# Designing a nanobody against a DUF6455 protein

The target is a DUF6455 domain-containing protein from Paracoccaceae: MYGRKTLNRHAALMNRMAQVLGINLTERMIRGKISGEEWREAVVRCTNCSDPGECMHWLAEHAEAGTDPNARPVAEAPSYCTNKMMMARLRRQITEEELTEDLMPENVAEGEGDGYPGKC

The starting nanobody, numbered sequentially like the target: QVQLVQSGGGLVQAGGSLRLSCAASVRISSIDNMGWYRQAPGKQRELVADISSDGSTNYADSGKGRFTISRDNAKNTVYLQMNRLKPEDTAVYYCHALTLGYEPDLAWGQGTQVTVSS

The two are predicted to dock like this:
């Protein structure tokens, strides 16, 4: 069983990973797309990663993606990340939500328009 | 358990300004993300702005360029400066704080009414 310090260190690594991947974890939790239980399970998976030092180097190399609003998010987590599938799910959900929001007409109730904005 | 106490808000004429405050019961340097959502009658709650522990900010398009989020670690308080207010900014504004350790803690403030009259 891992100690609290280790668990919290890995939670911080996962939060940093999410930032680099363009995932707002606060917003995901507020929308109910990741539960506290899912998060705790993910942190435990992260503690089973064989190379947290390599993860830290990778995060440092991609730091601008997580902090610079003009930088593109990194497309996917490193192949060794034990939470790569969870991160990919969260990214896909965000992309799908952005596409839905982009396709909804402004003031839909007013115009009805052709219902679909026809961006393409 | 983080507790959040909001202040600021009220009635203001269009074009005016307000500053919302959100004071935390713990040092905000230990909080991973703080910010505001708002909810207008009949609408879904929506993000307004947030700020992460490293100082990164995120703004919804509706307030971008008019709203500024900032924090004062000495006062344990996060601020939302809202300028050039419009009637569509009328809503209840809720601050939040997320501490993202192994056991996450998401806390909400009590809400403050912002009403922008024409």
């Amino acid at each position: 069983m891992y100690g609290r310090k280790t668990l919290n260190r890995h939670a911080a690594l996962m939060n940093r990973m999410a930032q680099v991947l363009g995932i707002n974890l606060t917003e995901r939790m507020i929308r109910g797309k990741i539960s506290g239980e899912e998060w705790r399970e993910a942190v435990v998976r992260c503690t089973n990663c064989s190379d947290p030092g390599e993860c830290m180097h990778w995060l440092a190399e991609h730091a601008e993606a997580g902090t610079d609003p003009n930088a593109r998010p990194v497309a996917e987590a490193p192949s060794y990340c034990t939470n790569k599938m969870m991160m990919a799910r969260l990214r896909r959900q965000i992309t799908e939500e952005e596409l839905t929001e982009d396709l909804m007409p402004e003031n839909v109730a007013e115009g009805e328009g052709d219902g679909y904005p026809g961006k393409c | 358990q983080v507790q959040l106490v909001q202040s600021g808000g009220g009635l203001v004429q269009a074009g005016g300004s307000l500053r919302l405050s959100c004071a935390a019961s713990v040092r905000i340097s230990s909080i991973d993300n703080m910010g505001w959502y708002r909810q207008a009658p009949g609408k879904q709650r929506e993000l307004v702005a947030d700020i992460s522990s490293d100082g990164s900010t995120n703004y919804a398009d509706s307030g971008k360029g008019r709203f500024t989020i900032s924090r004062d670690n000495a006062k344990n308080t996060v601020y939302l400066q809202m300028n050039r207010l419009k009637p569509e900014d009328t809503a209840v504004y809720y601050c939040h704080a997320l501490t993202l350790g192994y056991e996450p803690d998401l806390a909400w403030g009590q809400g403050t009414q912002v009403t922008v009259s024409s």

All structures and binding effects here are model predictions, and experiments might show something different.

## 1. N33T+E103D

If only gains in predicted binding are worth keeping, does N33T+E103D qualify? It doesn't; binding goes down against the starting design, our first reference. In CDR1, N33 hydrogen-bonds to target T26, which threonine only grazes. In CDR3, D103 preserves the salt bridge to target R4, so the lost hydrogen bond is the more visible suspect.

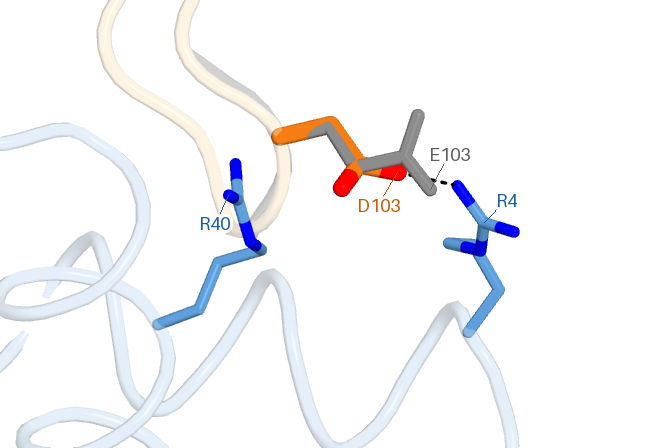
E103D near target R4 and R40, with the old side chain gray, the new one orange and target residues blue. Dashes in these pictures mark polar contacts in a single prediction; only those that persist from model to model count as bonds in the text.

## 2. S56M+Y102M

Is S56M+Y102M predicted to bind more strongly or weakly than the reference? More weakly. M56 in CDR2 gains contact with target Q19, G66 and T67, and M102 in CDR3 keeps tyrosine's contacts with target L7, N8, R40 and V43. However, binder L100 loses target L25, and the E103 salt bridge breaks. Flexible methionine may support the loop less well than an aromatic ring.

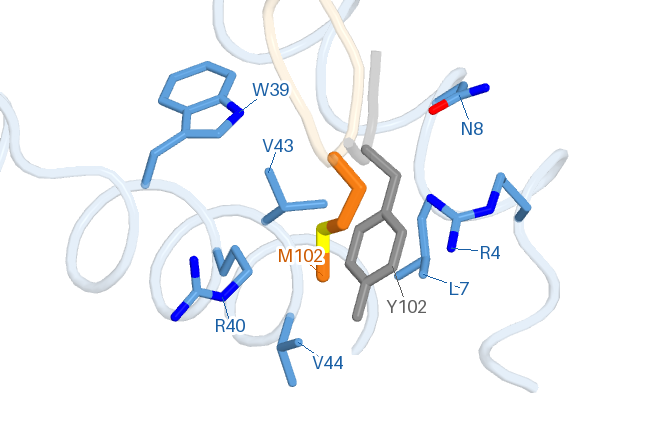
Y102M among target R4, L7, N8, W39, R40, V43 and V44.

## 3. D50L+S52T

What happens to modelled binding when the nanobody carries D50L+S52T? It deteriorates sharply, and the pose shifts. Both substitutions lie in CDR2. Leucine cannot make D50's hydrogen bond to N24, a target loop residue, while T52 skims target Q19 just as serine does. That missing polar anchor may explain the drop.

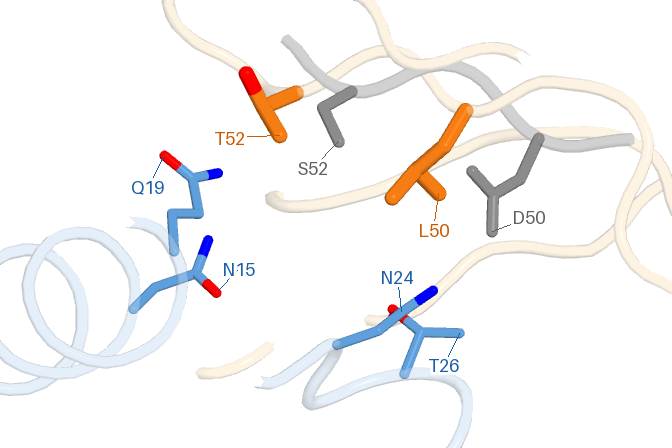
D50L+S52T beside target N15, Q19, N24 and T26.

## 4. L98I+Y102L

Would L98I+Y102L make predicted binding worse or better? Much worse, with no reliable pose. In the reference's CDR3, L98 rests against target T26 and M29, and Y102 against target L7, R40 and V43. Both replacements are hydrophobic, so shape may matter, but there are no trustworthy new contacts to check.

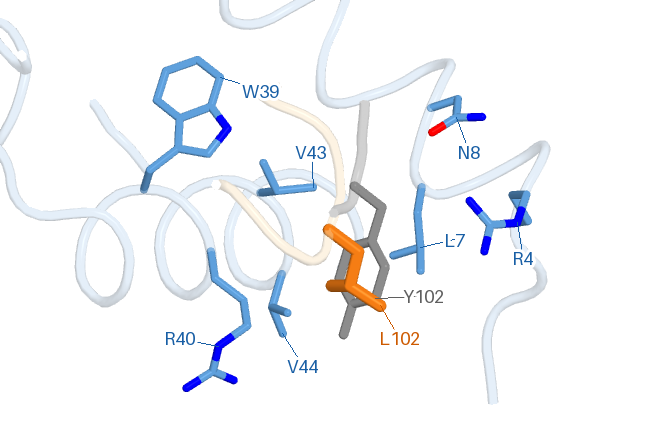
Y102L with target R4, L7, N8, W39, R40, V43 and V44.

## 5. N58F+G101H

If the binder carried N58F+G101H, would its computed binding get stronger? No, it would weaken greatly, in a shifted pose. N58 in CDR2 brushes target N24, whereas phenylalanine finds no lasting partner. H101 in CDR3 keeps the backbone hydrogen bond to target W39 and reaches target N8, and binder Y102 picks up target V44. The contacts alone don't explain so large a loss.

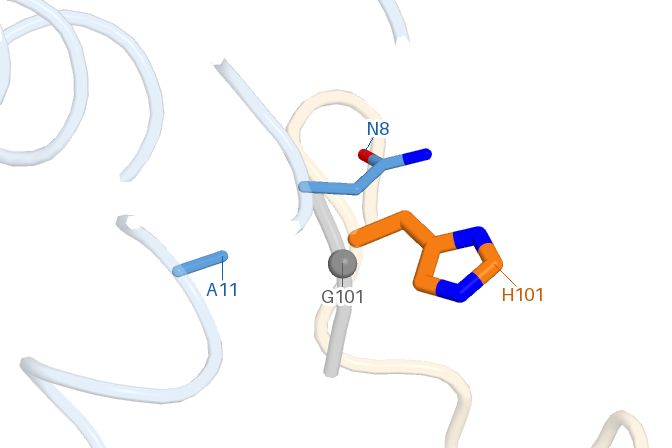
G101H next to target N8 and A11.

## 6. D32E+Y102R

Does D32E+Y102R earn a place by improving predicted binding? It doesn't; binding falls steeply and the pose becomes uncertain. D32 in CDR1 only skims target N15 to begin with. Arginine at 102 would bring positive charge beside target R40 and hydrophobic L7 and V43, a plausible mismatch, though it is not tested alone.

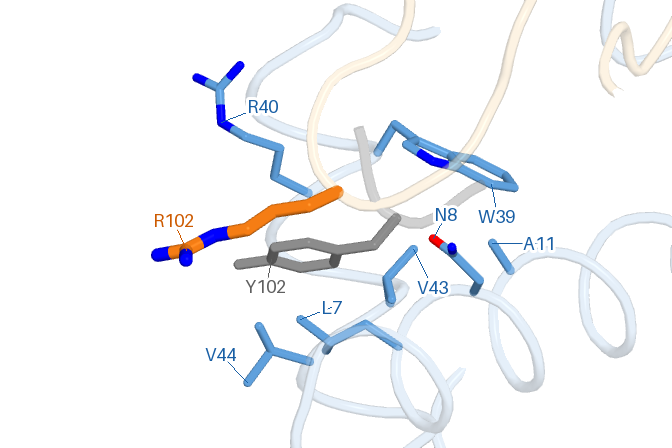
Y102R with target L7, N8, A11, W39, R40, V43 and V44.

## 7. D32L+N58D

Is D32L+N58D expected to be a stronger or weaker binder than the reference? Far weaker. L32 stays as marginal to target N15 as aspartate is, and D58 loses the light touch on target N24. Such small contact changes leave the outcome unexplained, although replacing N58 has again coincided with a large drop.

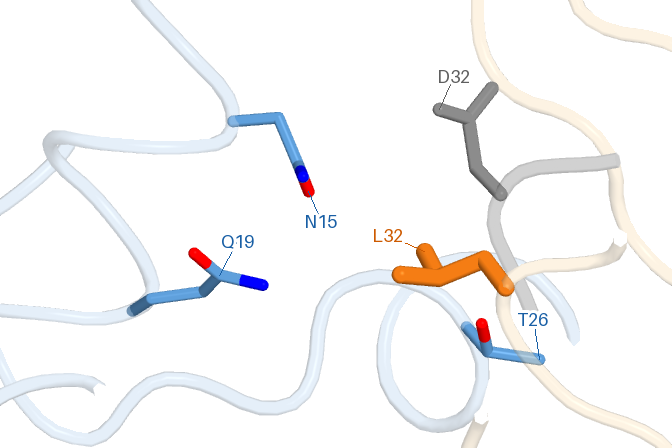
D32L near target N15, Q19 and T26.

## 8. L100F+P104K

What does L100F+P104K do to predicted binding? It deteriorates badly, and no dependable pose emerges. In the reference's CDR3, L100 sits among target N15, L25, M29 and W39, and P104 lies against the latter two. Lysine replaces a rigid ring with a flexible, charged chain, which could unsettle the loop, but this pair cannot separate the two effects.

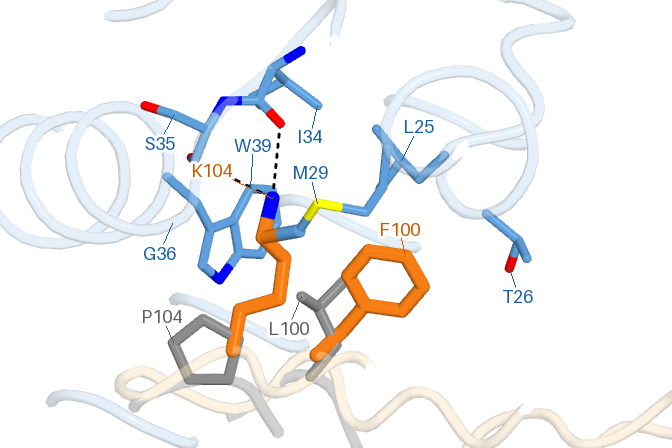
L100F+P104K with target L25, T26, M29, I34, S35, G36 and W39.

## 9. L100F+G101L

Would L100F+G101L leave modelled binding worse or better? Better, and this variant becomes the reference. F100 keeps leucine's partners and adds target T26. L101 reaches target N8 while retaining the backbone hydrogen bond to target W39. Elsewhere, binder D54 gains target T67 and binder L98 loses target M29.

The larger side chains probably fill this helical surface more fully. Since F100 is tolerated here, P104K looks the likelier problem in variant 8.

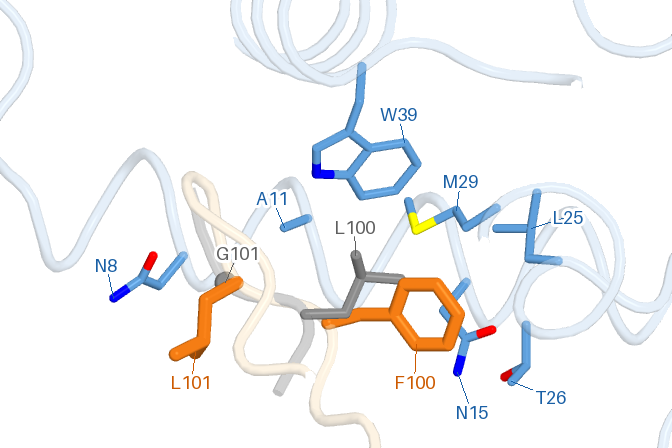
L100F+G101L against target N8, A11, N15, L25, T26, M29 and W39.

## 10. S52Y+D54N

With S52Y+D54N added, would predicted binding get stronger? Yes, and both CDR2 substitutions join the reference. Where serine scarcely reaches target Q19, Y52 lies against it and hydrogen-bonds to target N24 and T26 and the backbone of L25 and T26. N54 keeps contact with target T67 and adds a hydrogen bond to Q19. Tyrosine's reach and asparagine's amide both appear to suit this polar patch.

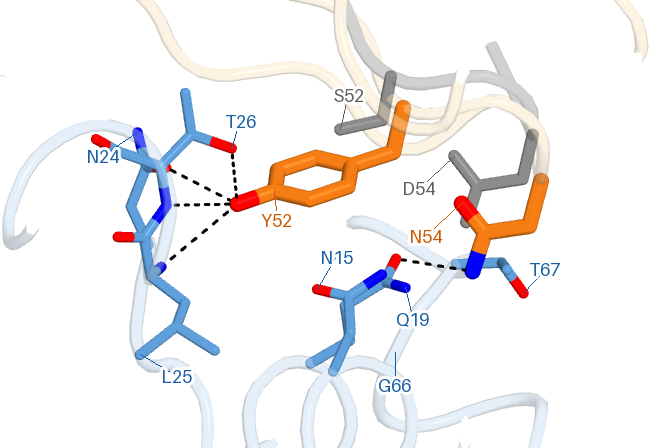
S52Y+D54N with target N15, Q19, N24, L25, T26, G66 and T67.

## 11. F100V+L101N

Does F100V+L101N qualify as a predicted improvement? It doesn't; binding goes down. Valine touches target A11, N15 and W39 but gives up L25, T26 and M29, while N101 keeps leucine's contacts. Binder Y52 also loses its hydrogen bonds to target L25 and T26. Valine is probably too small to fill the site.

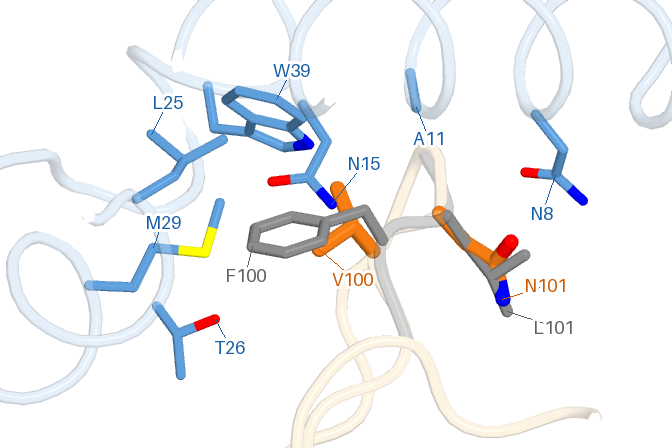
F100V+L101N with target N8, A11, N15, L25, T26, M29 and W39.

## 12. L98S+E103R

Is L98S+E103R computed to bind more strongly or weakly than the reference? More weakly. S98 adds a hydrogen bond to target T26, but R103 forfeits the salt bridge to target R4 and lands beside target R40, where like charges probably repel. Binder Y37 and H96 gain contacts, while binder N33 loses target T26 and Y52 loses hydrogen bonds to target N24 and L25.

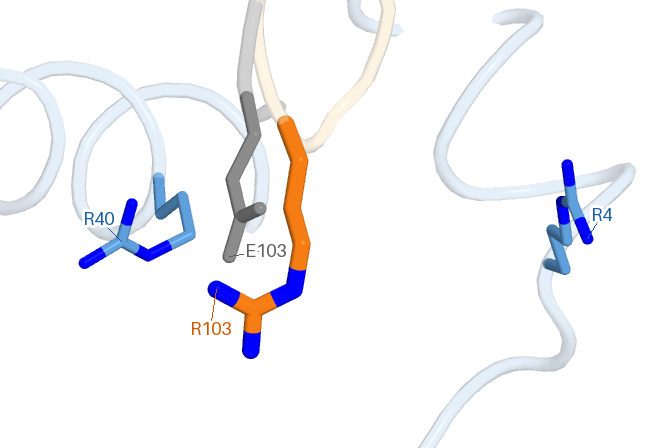
E103R near target R4 and R40.

## 13. N33H+L101G

What happens to predicted binding with N33H+L101G? It deteriorates. H33 adds a hydrogen bond to target T26, but glycine gives up contact with target N8, and binder Y52 loses its bonds to target N24 and the backbone of L25 and T26. The new bond apparently cannot offset these losses.

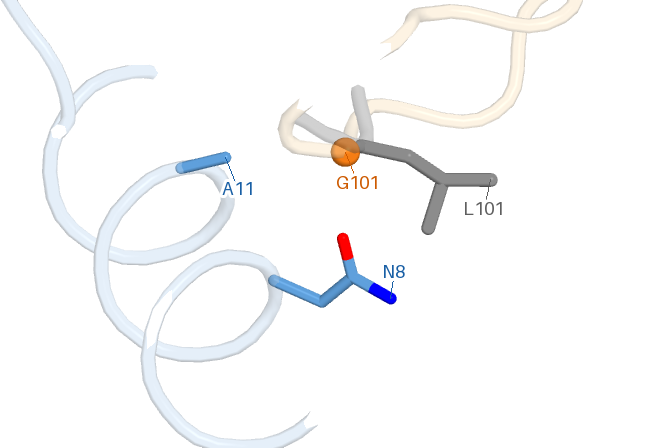
L101G beside target N8 and A11.

## 14. D50N+H96R

Would D50N+H96R make modelled binding worse or better? Much worse, and the pose moves. R96 in CDR3 still contacts target I30, but N50 loses the hydrogen bond to target N24. Framework Y37 leaves target I30, and binder Y52 loses target Q19 and its bond to L25. Together with variant 3, this suggests D50's carboxylate helps position the nanobody.

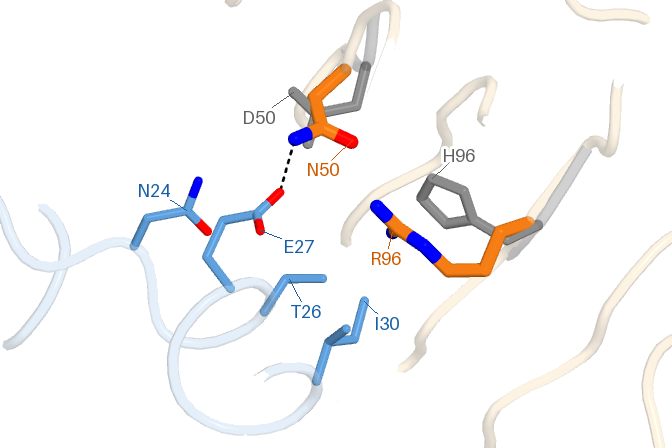
H96R+D50N with target N24, T26, E27 and I30, the old binder overlaid on the new pose.

## 15. L98F+L101N

If the binder carried L98F+L101N, would predicted binding strengthen? No, it would stay about the same, so the reference stands. F98 adds target M29 to its contact with T26, and N101 keeps leucine's contacts while hydrogen-bonding to target N8. Extra contacts thus need not bring a gain. Asparagine's apparent tolerance here also points to F100V as the main cost in variant 11.

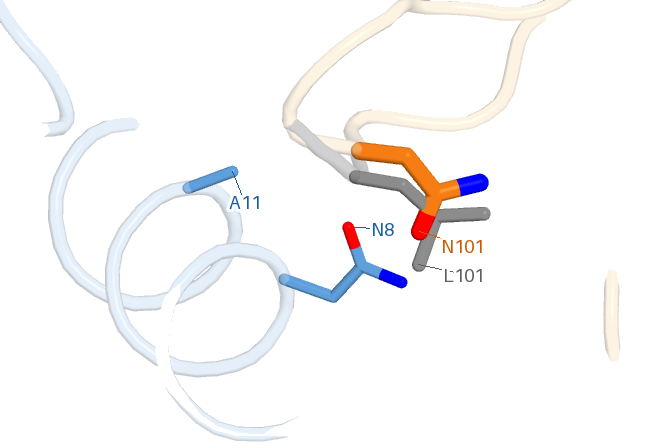
L101N beside target N8 and A11.

## 16. N58V+E103D

Does N58V+E103D make the cut on predicted binding? It doesn't; binding drops heavily. Valine loses N58's contact with target N24, and D103 switches its salt bridge from target R4 to R40. Binder Y52 loses its bonds to target L25 and T26, which small gains at binder N33 and S56 seemingly fail to offset. Both positions have figured in earlier losses, so either could contribute.

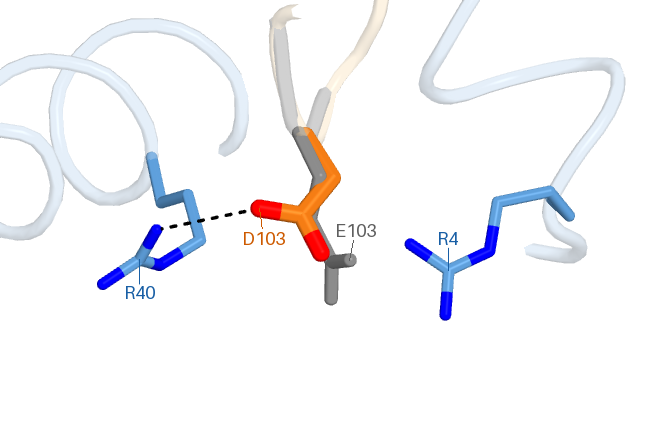
E103D with target R4 and R40.

## 17. Y52T+L101G

Is Y52T+L101G expected to bind more strongly or weakly than the reference? More weakly. Threonine makes none of tyrosine's hydrogen bonds and hardly reaches target Q19, while glycine loses target N8. Binder N54 also lets go of target Q19 and T67, and binder N58 of target N24, suggesting that tyrosine helps seat its CDR2 neighbours.

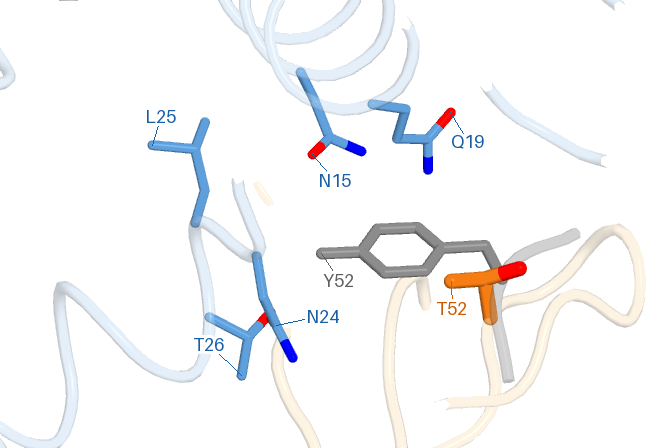
Y52T near target N15, Q19, N24, L25 and T26.

## What this target wants from a binder

The best design is variant 10, carrying S52Y+D54N+L100F+G101L. It is predicted to bind far better than the start, with a confidently modelled interface: QVQLVQSGGGLVQAGGSLRLSCAASVRISSIDNMGWYRQAPGKQRELVADIYSNGSTNYADSGKGRFTISRDNAKNTVYLQMNRLKPEDTAVYYCHALTFLYEPDLAWGQGTQVTVSS

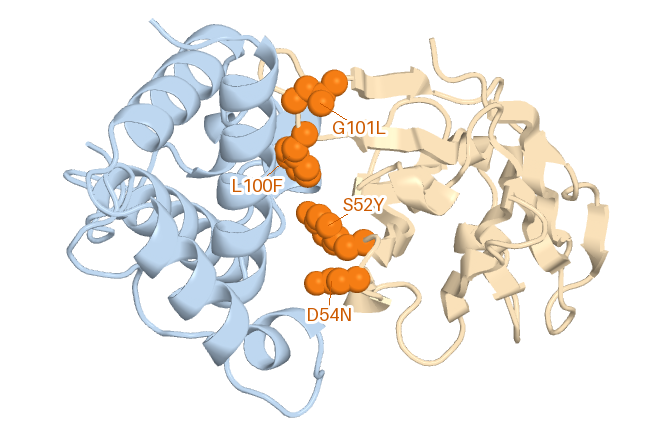
The final complex, with the target pale blue, the binder pale orange and side chains that differ from the start as orange spheres.

Because substitutions come in pairs, individual preferences are inferences. In CDR3, the predictions favor a large hydrophobic residue at 100, best seen with phenylalanine against target L25, M29 and W39. They also favor leucine, or perhaps asparagine, at 101 to reach target N8, tyrosine at 102 against target L7, R40 and V43, glutamate at 103 for target R4, and proline at 104. Binder Y37, H96, L106 and W108 cover target I30, while N33 and L98 meet target T26.

In CDR2, the predictions favor hydrogen-bonding side chains: D50 and N58 at target N24, Y52 reaching target N24 through T26, and N54 at target Q19.

They disfavor replacing binder D50, N58 or Y102, shrinking 52, 100 or 101, and placing positive charge near target R4 and R40. Check the neighbours of any substitution too, since many weaker variants gain a contact locally while losing Y52's hydrogen bonds.